Mutating a nanobody against a Globisporangium FAT domain-containing protein

The target was a PIK-related kinase FAT domain-containing protein from Globisporangium, possibly a single domain of it.

Target sequence: MEYLKHDVPSVDTVVEEDKLQKKLALAQSQRNWKLEAQALMQLGQLMKWKGLMDQGDAFLEQSATILRDHTFEDEETQVEADQ

Starting nanobody (VHH), numbered sequentially along the chain: QVQLQESGGGLVAAGGSLRLSCAASGNSISGYVMGWYRQAPGKERELVASISLNGRTDYADSVKGRFTISRDNAKNTVYLAMASLKPEDTAVYYCAALFFLGGAPNLDLNFEFDYWGQGTQVTVSS

Backbone model:
């Protein structure tokens, strides 16, 4: 089955992982929960791309926890964008 | 790293059309969600269109039906076709890339894009 290889994006995983780790550290130092959740989600996706499923799941769970703790229904503009 | 350069901006009469191009270099855009932002004087930068790795598109309500984002991964280029232009569309337009390997990103969270172009001015005269 070649569709996975044919559909695989061309990615410099070393460069992007380094950038994401720095993004995560910056978000944590600034207490910027939105950027932190974003960086964790991107890291989780990258780890799963690399075949590191447990690490990927751990990052994704950390992201989900942050979003659950901070997301409230008074963000009407983003809800309206889904329409 | 990805470097982005916009082109195709200029002065156009209301009701007219323009096509913006964003040439990427340094890496393939195939691993990135691509977007177009605009910033009018005195306003915050806003996302007007995005296109995911698999071609799913999203648009701001103010541009739906008038603007079309597209990507050509073989040419490493993203486009914004703008039709029925209004004076309110006057802004600097920026191309941006978000490294995102999952499905569509949750843009409800105002995800920050990772890479940005220098911008191209679009001015729509009345």
């Amino acid at each position: 089955m070649e569709y996975l290889k044919h559909d695989v994006p061309s990615v410099d995983t070393v460069v992007e992982e380094d950038k994401l780790q720095k993004k995560l550290a910056l978000a944590q130092s600034q207490r910027n929960w939105k950027l932190e959740a974003q960086a964790l989600m991107q890291l989780g996706q990258l780890m799963k791309w690399k075949g590191l499923m447990d690490q990927g799941d751990a990052f994704l769970e950390q992201s989900a926890t942050i979003l659950r703790d901070h997301t409230f229904e008074d963000e009407e503009t983003q809800v309206e964008a889904d329409q | 790293q990805v470097q982005l350069q916009e082109s195709g901006g200029g002065l156009v009469a209301a009701g007219g059309s323009l096509r913006l191009s964003c040439a990427a270099s340094g890496n393939s855009i195939s691993g990135y969600v691509m977007g177009w932002y605009r910033q009018a004087p005195g306003k915050e930068r806003e996302l007007v269109a995005s296109i995911s790795l698999n071609g799913r598109t999203d648009y701001a309500d103010s541009v739906k039906g008038r603007f079309t984002i597209s990507r050509d991964n073989a040419k490493n280029t993203v486009y914004l076709a703008m039709a029925s232009l209004k004076p309110e569309d006057t802004a600097v337009y920026y191309c941006a890339a978000l490294f995102f390997l999952g499905g569509a990103p949750n843009l409800d969270l105002n995800f920050e894009f990772d890479y940005w172009g220098q911008g191209t001015q679009v001015t729509v005269s009345s």

The structures and all effects on binding were a prediction model's best guesses, and none was measured.

Candidate 1 carried p.Tyr32Lys in CDR1 of the starting nanobody, the first reference. Tyr32 had rested against the target's helical Glu16 and formed a hydrogen bond with it. The mutation was predicted to be severely damaging. The model could no longer place the nanobody with confidence. Although lysine can pair with glutamate, a flexible charged chain was apparently a poor substitute for a rigid ring holding a hydroxyl in position.

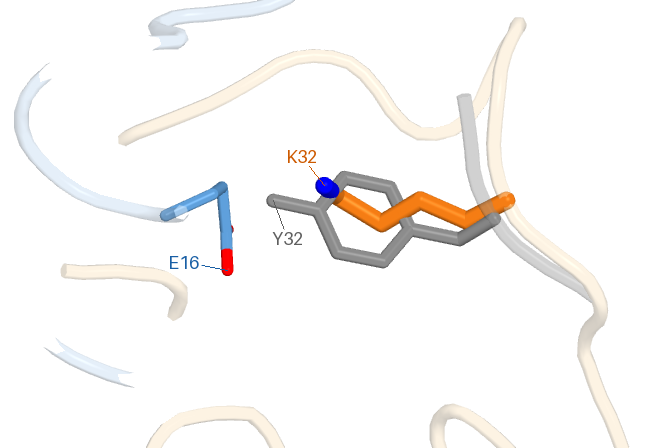
p.Tyr32Lys near target Glu16, overlaid on the reference pose, with the old side chain gray, the new one orange and target residues blue. Here and below, any dashes link polar atoms that lie close in one sampled model; the text goes by what most predictions agree on, which may be fewer bonds.

Candidate 2 introduced p.Leu101Ala in CDR3. Leu101 had leaned on target Leu46 and Trp49, while its backbone hydrogen-bonded to target Gln45. Predicted binding was essentially unchanged, and the reference stayed. Ala101 kept the backbone bond but lost the hydrophobic contacts. Elsewhere, nanobody Asn27 engaged target Val11 and Asp12, while nanobody Ser30 left target Pro9 and Ser10, and nanobody Glu112 left target Leu35. Either the leucine side chain contributed little or the new CDR1 contacts made up for it.

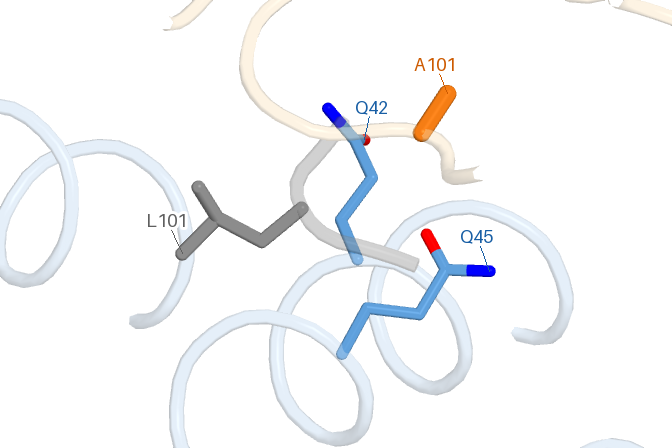
p.Leu101Ala with target Gln42 and Gln45, the earlier nanobody overlaid on the new pose.

In candidate 3 the mutation was p.Gly102Ala, at a CDR3 residue whose backbone also hydrogen-bonded to target Gln45. The model predicted it to be tolerated, with no real gain, so it was not kept. Ala102 preserved the bond and added contact with Gln45. The loop seemed to have room for a methyl group and no strict need for glycine's flexibility.

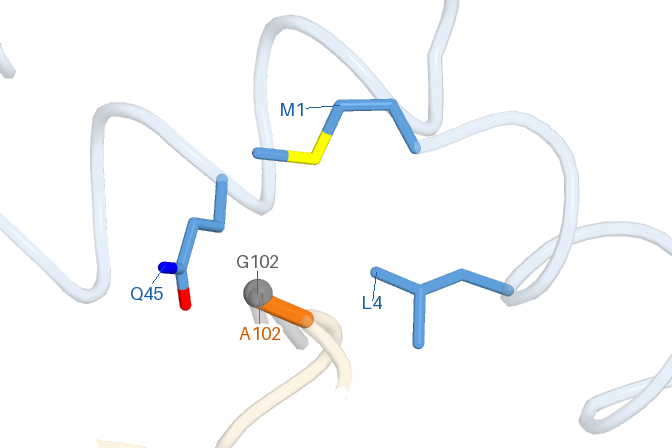
p.Gly102Ala with target Met1, Leu4 and Gln45.

Candidate 4 tested p.Arg56Gly in CDR2, where the arginine had made no consistent contact with the target. By the model, it was about as likely to bind as the reference, which remained in place. Gly56 stayed off the target too, probably explaining why so large a side chain could go. Nanobody Asn27 again bonded to the backbone of target Asp12 as Ser30 let go, and target Gln42 traded a hydrogen bond from nanobody Asp114 for contact with nanobody Phe100.

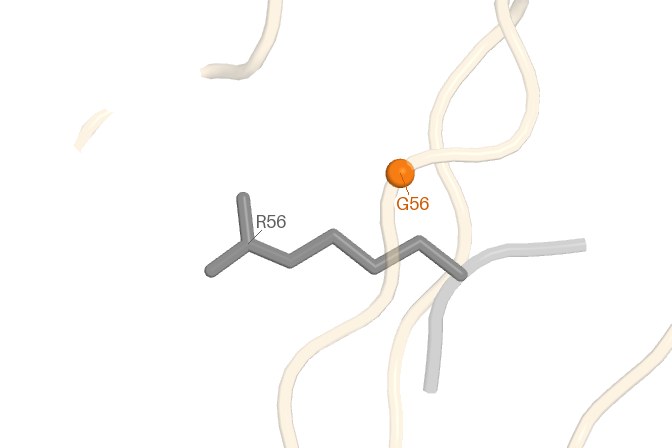
p.Arg56Gly, with no target residue near enough to draw.

Candidate 5 made the CDR3 mutation p.Tyr115Phe. Tyr115 had lain against target Glu16 and Lys19 and hydrogen-bonded to Glu16. The change was predicted to diminish binding and was dropped. Phe115 held no lasting contact with the target. Nanobody Asn27 picked up a hydrogen bond to Glu16, but the bond from nanobody Gly102 to target Gln45 disappeared, as did the contact of nanobody Glu112 with target Leu35. Since only a hydroxyl had been removed, that group probably held the ring against this charged stretch of helix.

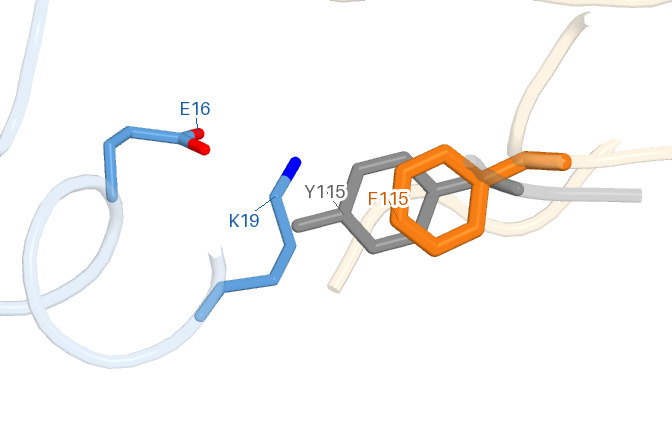
p.Tyr115Phe with target Glu16 and Lys19.

Candidate 6 combined p.Leu98His and p.Gly102His in CDR3. Leu98 had only grazed target Gln38 and Gln42, and Gly102 had its backbone bond to target Gln45. This nanobody was far less likely to bind, by the model, and both mutations were discarded. No reliable binding arrangement emerged. A polar ring at 98 may have unsettled the base of the loop, or one at 102 may have crowded Gln45, but neither histidine was tested alone.

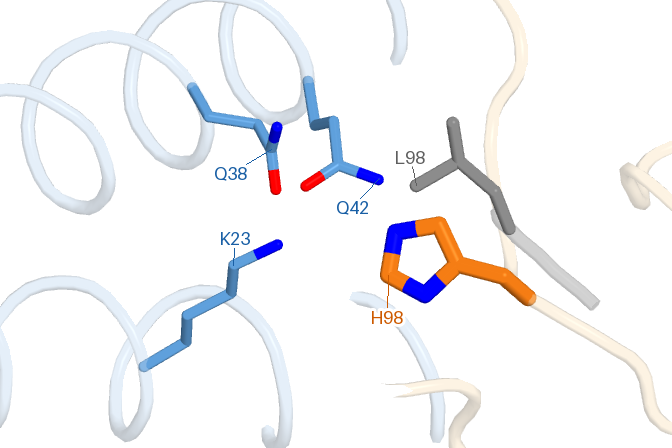
p.Leu98His with target Lys23, Gln38 and Gln42.

Candidate 7 brought p.Gly31Phe into CDR1, replacing a glycine in marginal contact with target Pro9. The prediction was neutral, and the reference held. Phe31 settled on Val11 in a target loop, and the nanobody shifted. Its Gln1 reached target Val15 and its Leu107 reached target Met41, while its Ser30 lost target Pro9 and Ser10. The ring appeared to exchange one set of peripheral contacts for another of similar worth.

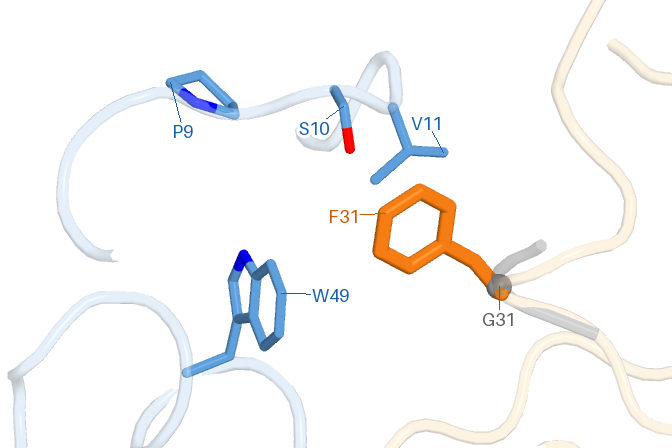
p.Gly31Phe with target Pro9, Ser10, Val11 and Trp49.

Candidate 8 carried p.Phe99Trp in CDR3. Phe99 had nestled among target Val11, Glu16, Leu20 and Leu46, with a backbone hydrogen bond to target Gln42. A sharp fall in binding was predicted, so phenylalanine stayed. The model found no dependable placement for this candidate. The largely hydrophobic site between the target's helices probably fitted a phenyl ring too closely to accept the larger indole.

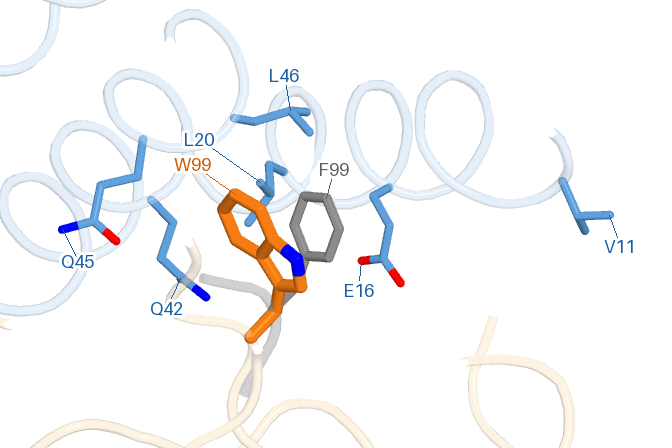
p.Phe99Trp with target Val11, Glu16, Leu20, Gln42, Gln45 and Leu46.

Candidate 9 applied p.Tyr32Trp to the tyrosine that touched and hydrogen-bonded to target Glu16. It was predicted to be highly damaging and was set aside. Trp32 still touched Glu16, but without the hydrogen bond, and the nanobody moved. Its Ser30 lost target Pro9 and Ser10, and its Phe99 lost target Val11. Taken with the lysine result, this suggested that the position needed tyrosine's particular shape and hydroxyl, which neither charge nor aromatic bulk could replace.

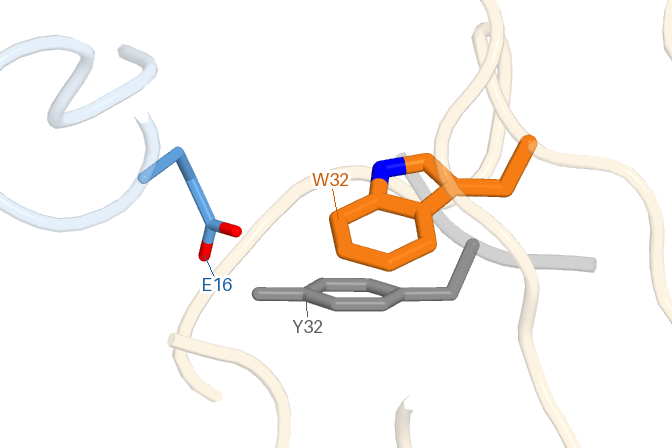
p.Tyr32Trp with target Glu16.

Candidate 10 paired p.Tyr32Trp with p.Leu53Val in CDR2. In the reference, Tyr32 bonded to target Glu16 and Leu53 just brushed target Pro9. The pair was predicted to diminish binding greatly, and neither mutation was kept. The model was unsure where the nanobody would sit. The tryptophan had been enough for a large predicted loss by itself, so the valine evidently offered no rescue, although its own effect remained unknown.

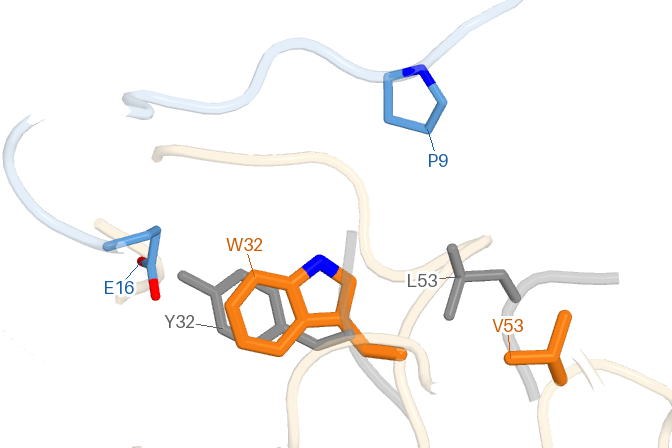
p.Tyr32Trp and p.Leu53Val with target Pro9 and Glu16.

Candidate 11 had p.Leu53Arg alone, at the same leucine on the fringe of target Pro9. This mutation was predicted to be advantageous, and the candidate became the reference. Arg53 made only glancing contact with target Val8. Nanobody Asn27 gained a hydrogen bond to the backbone of target Asp12, while Ser30 lost target Pro9 and Ser10, and Phe99 lost target Val11. Similar rearrangements had appeared without benefit, so the contacts did not explain the gain. An exposed cation might suit this acidic target, but no new salt bridge was seen.

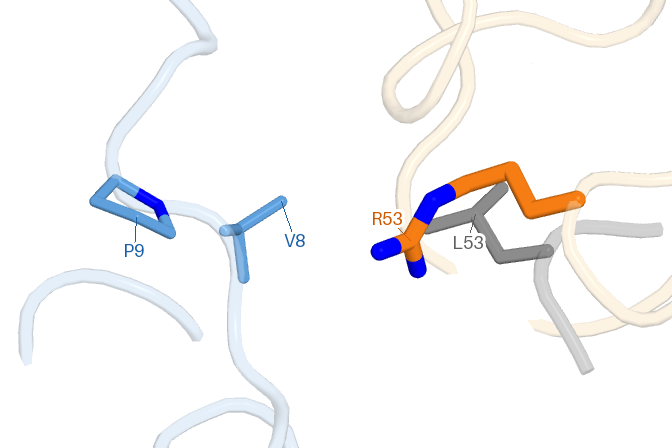
p.Leu53Arg with target Val8 and Pro9.

Candidate 12 added p.Ser28Asp in CDR1 and p.Gly102Asp in CDR3 to the Arg53 reference. Ser28 had touched and hydrogen-bonded to target Ser10, and the Gly102 backbone had bonded to target Gln45. Together they were predicted to be tolerated without advantage, and they were not carried forward. Asp28 kept the hydrogen bond but lost the close packing. Asp102 kept its backbone bond, and both it and nanobody Leu101 now pressed against Gln45. As with alanine, extra contact at 102 brought no apparent reward, although the paired mutations could have offset each other.

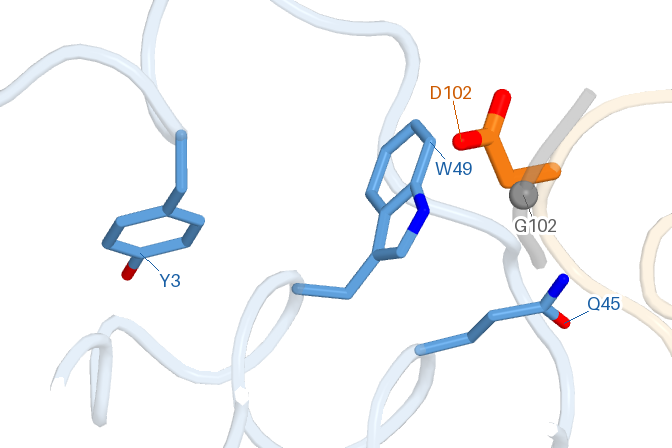
p.Gly102Asp with target Tyr3, Gln45 and Trp49.

Candidate 13 tried p.Asp108Ser, at a CDR3 aspartate with no stable target contact. Predicted binding hardly moved, and the reference was retained. Ser108 came only fleetingly near target Gln78. The position seemed too peripheral for its charge to matter much in this background.

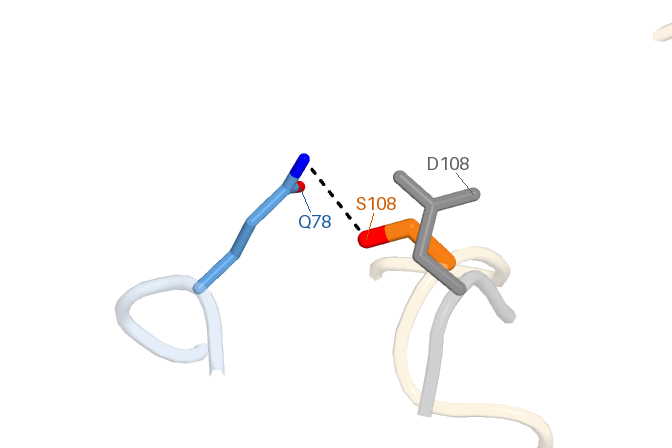
p.Asp108Ser with target Gln78.

Candidate 14 joined p.Phe100Trp and p.Glu112Asp in CDR3. Phe100 had rested on target Met41 and Gln45, and the Glu112 backbone had hydrogen-bonded to target Gln38. The combination was predicted to boost binding, and both mutations joined Arg53 in a new reference. Trp100 covered Gln42 as well as Met41 and Gln45, while Asp112 preserved the backbone bond. A broader ring plausibly suited this helix face, where methionine and glutamine side chains offer a surface to lie across. Neither mutation was tested separately, however, so the gain belonged to the pair.

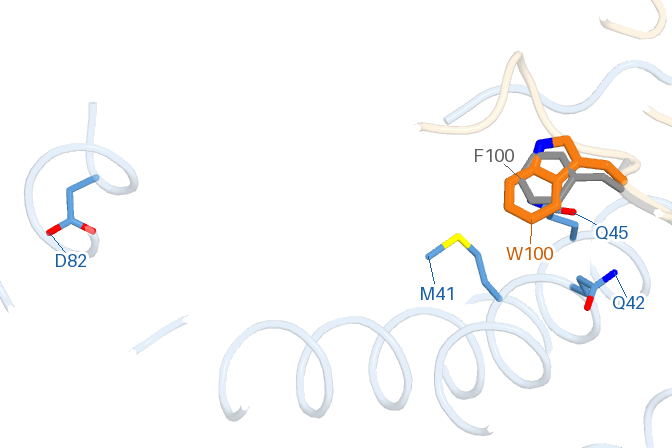
p.Phe100Trp with target Met41, Gln42, Gln45 and Asp82.

Candidate 15 applied p.Asp108Ser to this updated reference, in which Asp108 still had no persistent target contact. It was more likely to bind, by the model, and became the reference. Ser108 made no regular contact either, leaving the gain unexplained by the interface. Shedding a negative charge near an acidic target, or altering the loop's preferred shape, might have helped. Any such effect apparently depended on the background, since the same mutation had been neutral before Trp100 and Asp112 arrived.

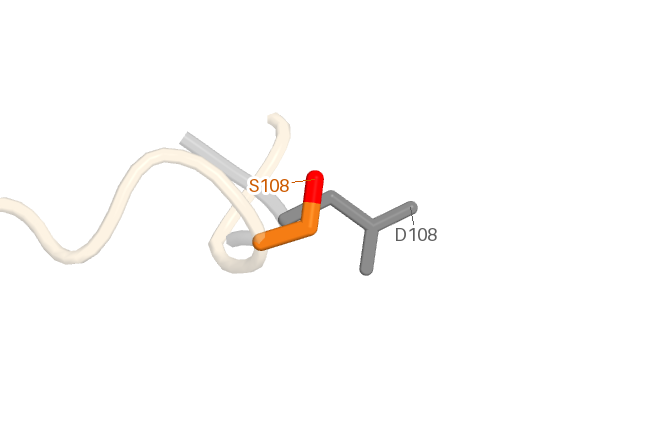
p.Asp108Ser, with no target residue within drawing range.

Candidate 16 introduced p.Phe99Met. In the reference, Phe99 sat against target Glu16, Leu20 and Leu46 and bonded through its backbone to target Gln42. The model predicted severe damage to binding, and the reference stood. Met99 kept the backbone bond and the Glu16 contact but lost both leucines. Nanobody Asn27 also let go of target Asp12, and nanobody Tyr115 lost a hydrogen bond to target Lys19. With both the larger tryptophan and the slimmer, flexible methionine faring badly, the site seemed to require phenylalanine's shape as well as its hydrophobicity.

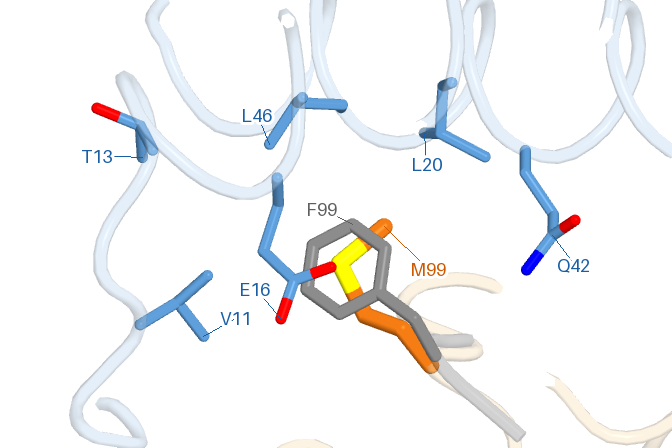
p.Phe99Met with target Val11, Thr13, Glu16, Leu20, Gln42 and Leu46.

The best design overall was candidate 15, carrying p.Leu53Arg, p.Phe100Trp, p.Asp108Ser and p.Glu112Asp. It was far more likely to bind than the starting nanobody, by the model, and its interface was predicted with confidence.

Final sequence: QVQLQESGGGLVAAGGSLRLSCAASGNSISGYVMGWYRQAPGKERELVASISRNGRTDYADSVKGRFTISRDNAKNTVYLAMASLKPEDTAVYYCAALFWLGGAPNLSLNFDFDYWGQGTQVTVSS

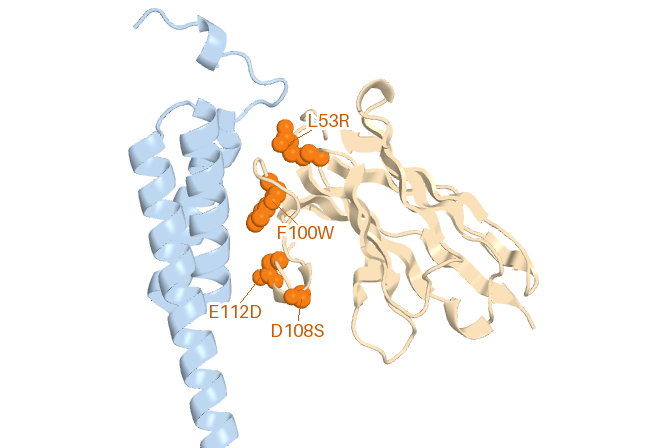
The whole final complex, with the target pale blue, the nanobody pale orange and the side chains that differ from the start as orange spheres.

Overall, the predictions favored a binder that gripped the target's helices mainly through CDR3. They called for phenylalanine at nanobody position 99, against target Leu20 and Leu46, and tyrosines at 32 and 115, hydrogen-bonding to target Glu16 and, from 115, to Lys19. They also favored tryptophan at 100 across target Met41, Gln42 and Gln45, tested only together with aspartate at 112. Backbone bonds from nanobody residues 99, 101, 102 and 112 held target Gln42, Gln45 and Gln38. Nanobody Phe111 lay on target Gln38 and Met41, and nanobody Asp114 formed a salt bridge with target Lys23, though neither was varied.

At the nanobody's edges, the predictions preferred Arg53 and, alongside Trp100 and Asp112, Ser108, for reasons the contacts left open. Positions 31, 56, 101 and 102 each accepted a substitution without predicted benefit. The changes to avoid were resizing Phe99, replacing Tyr32 with lysine or tryptophan, removing the hydroxyl of Tyr115, and placing histidines at 98 and 102 together.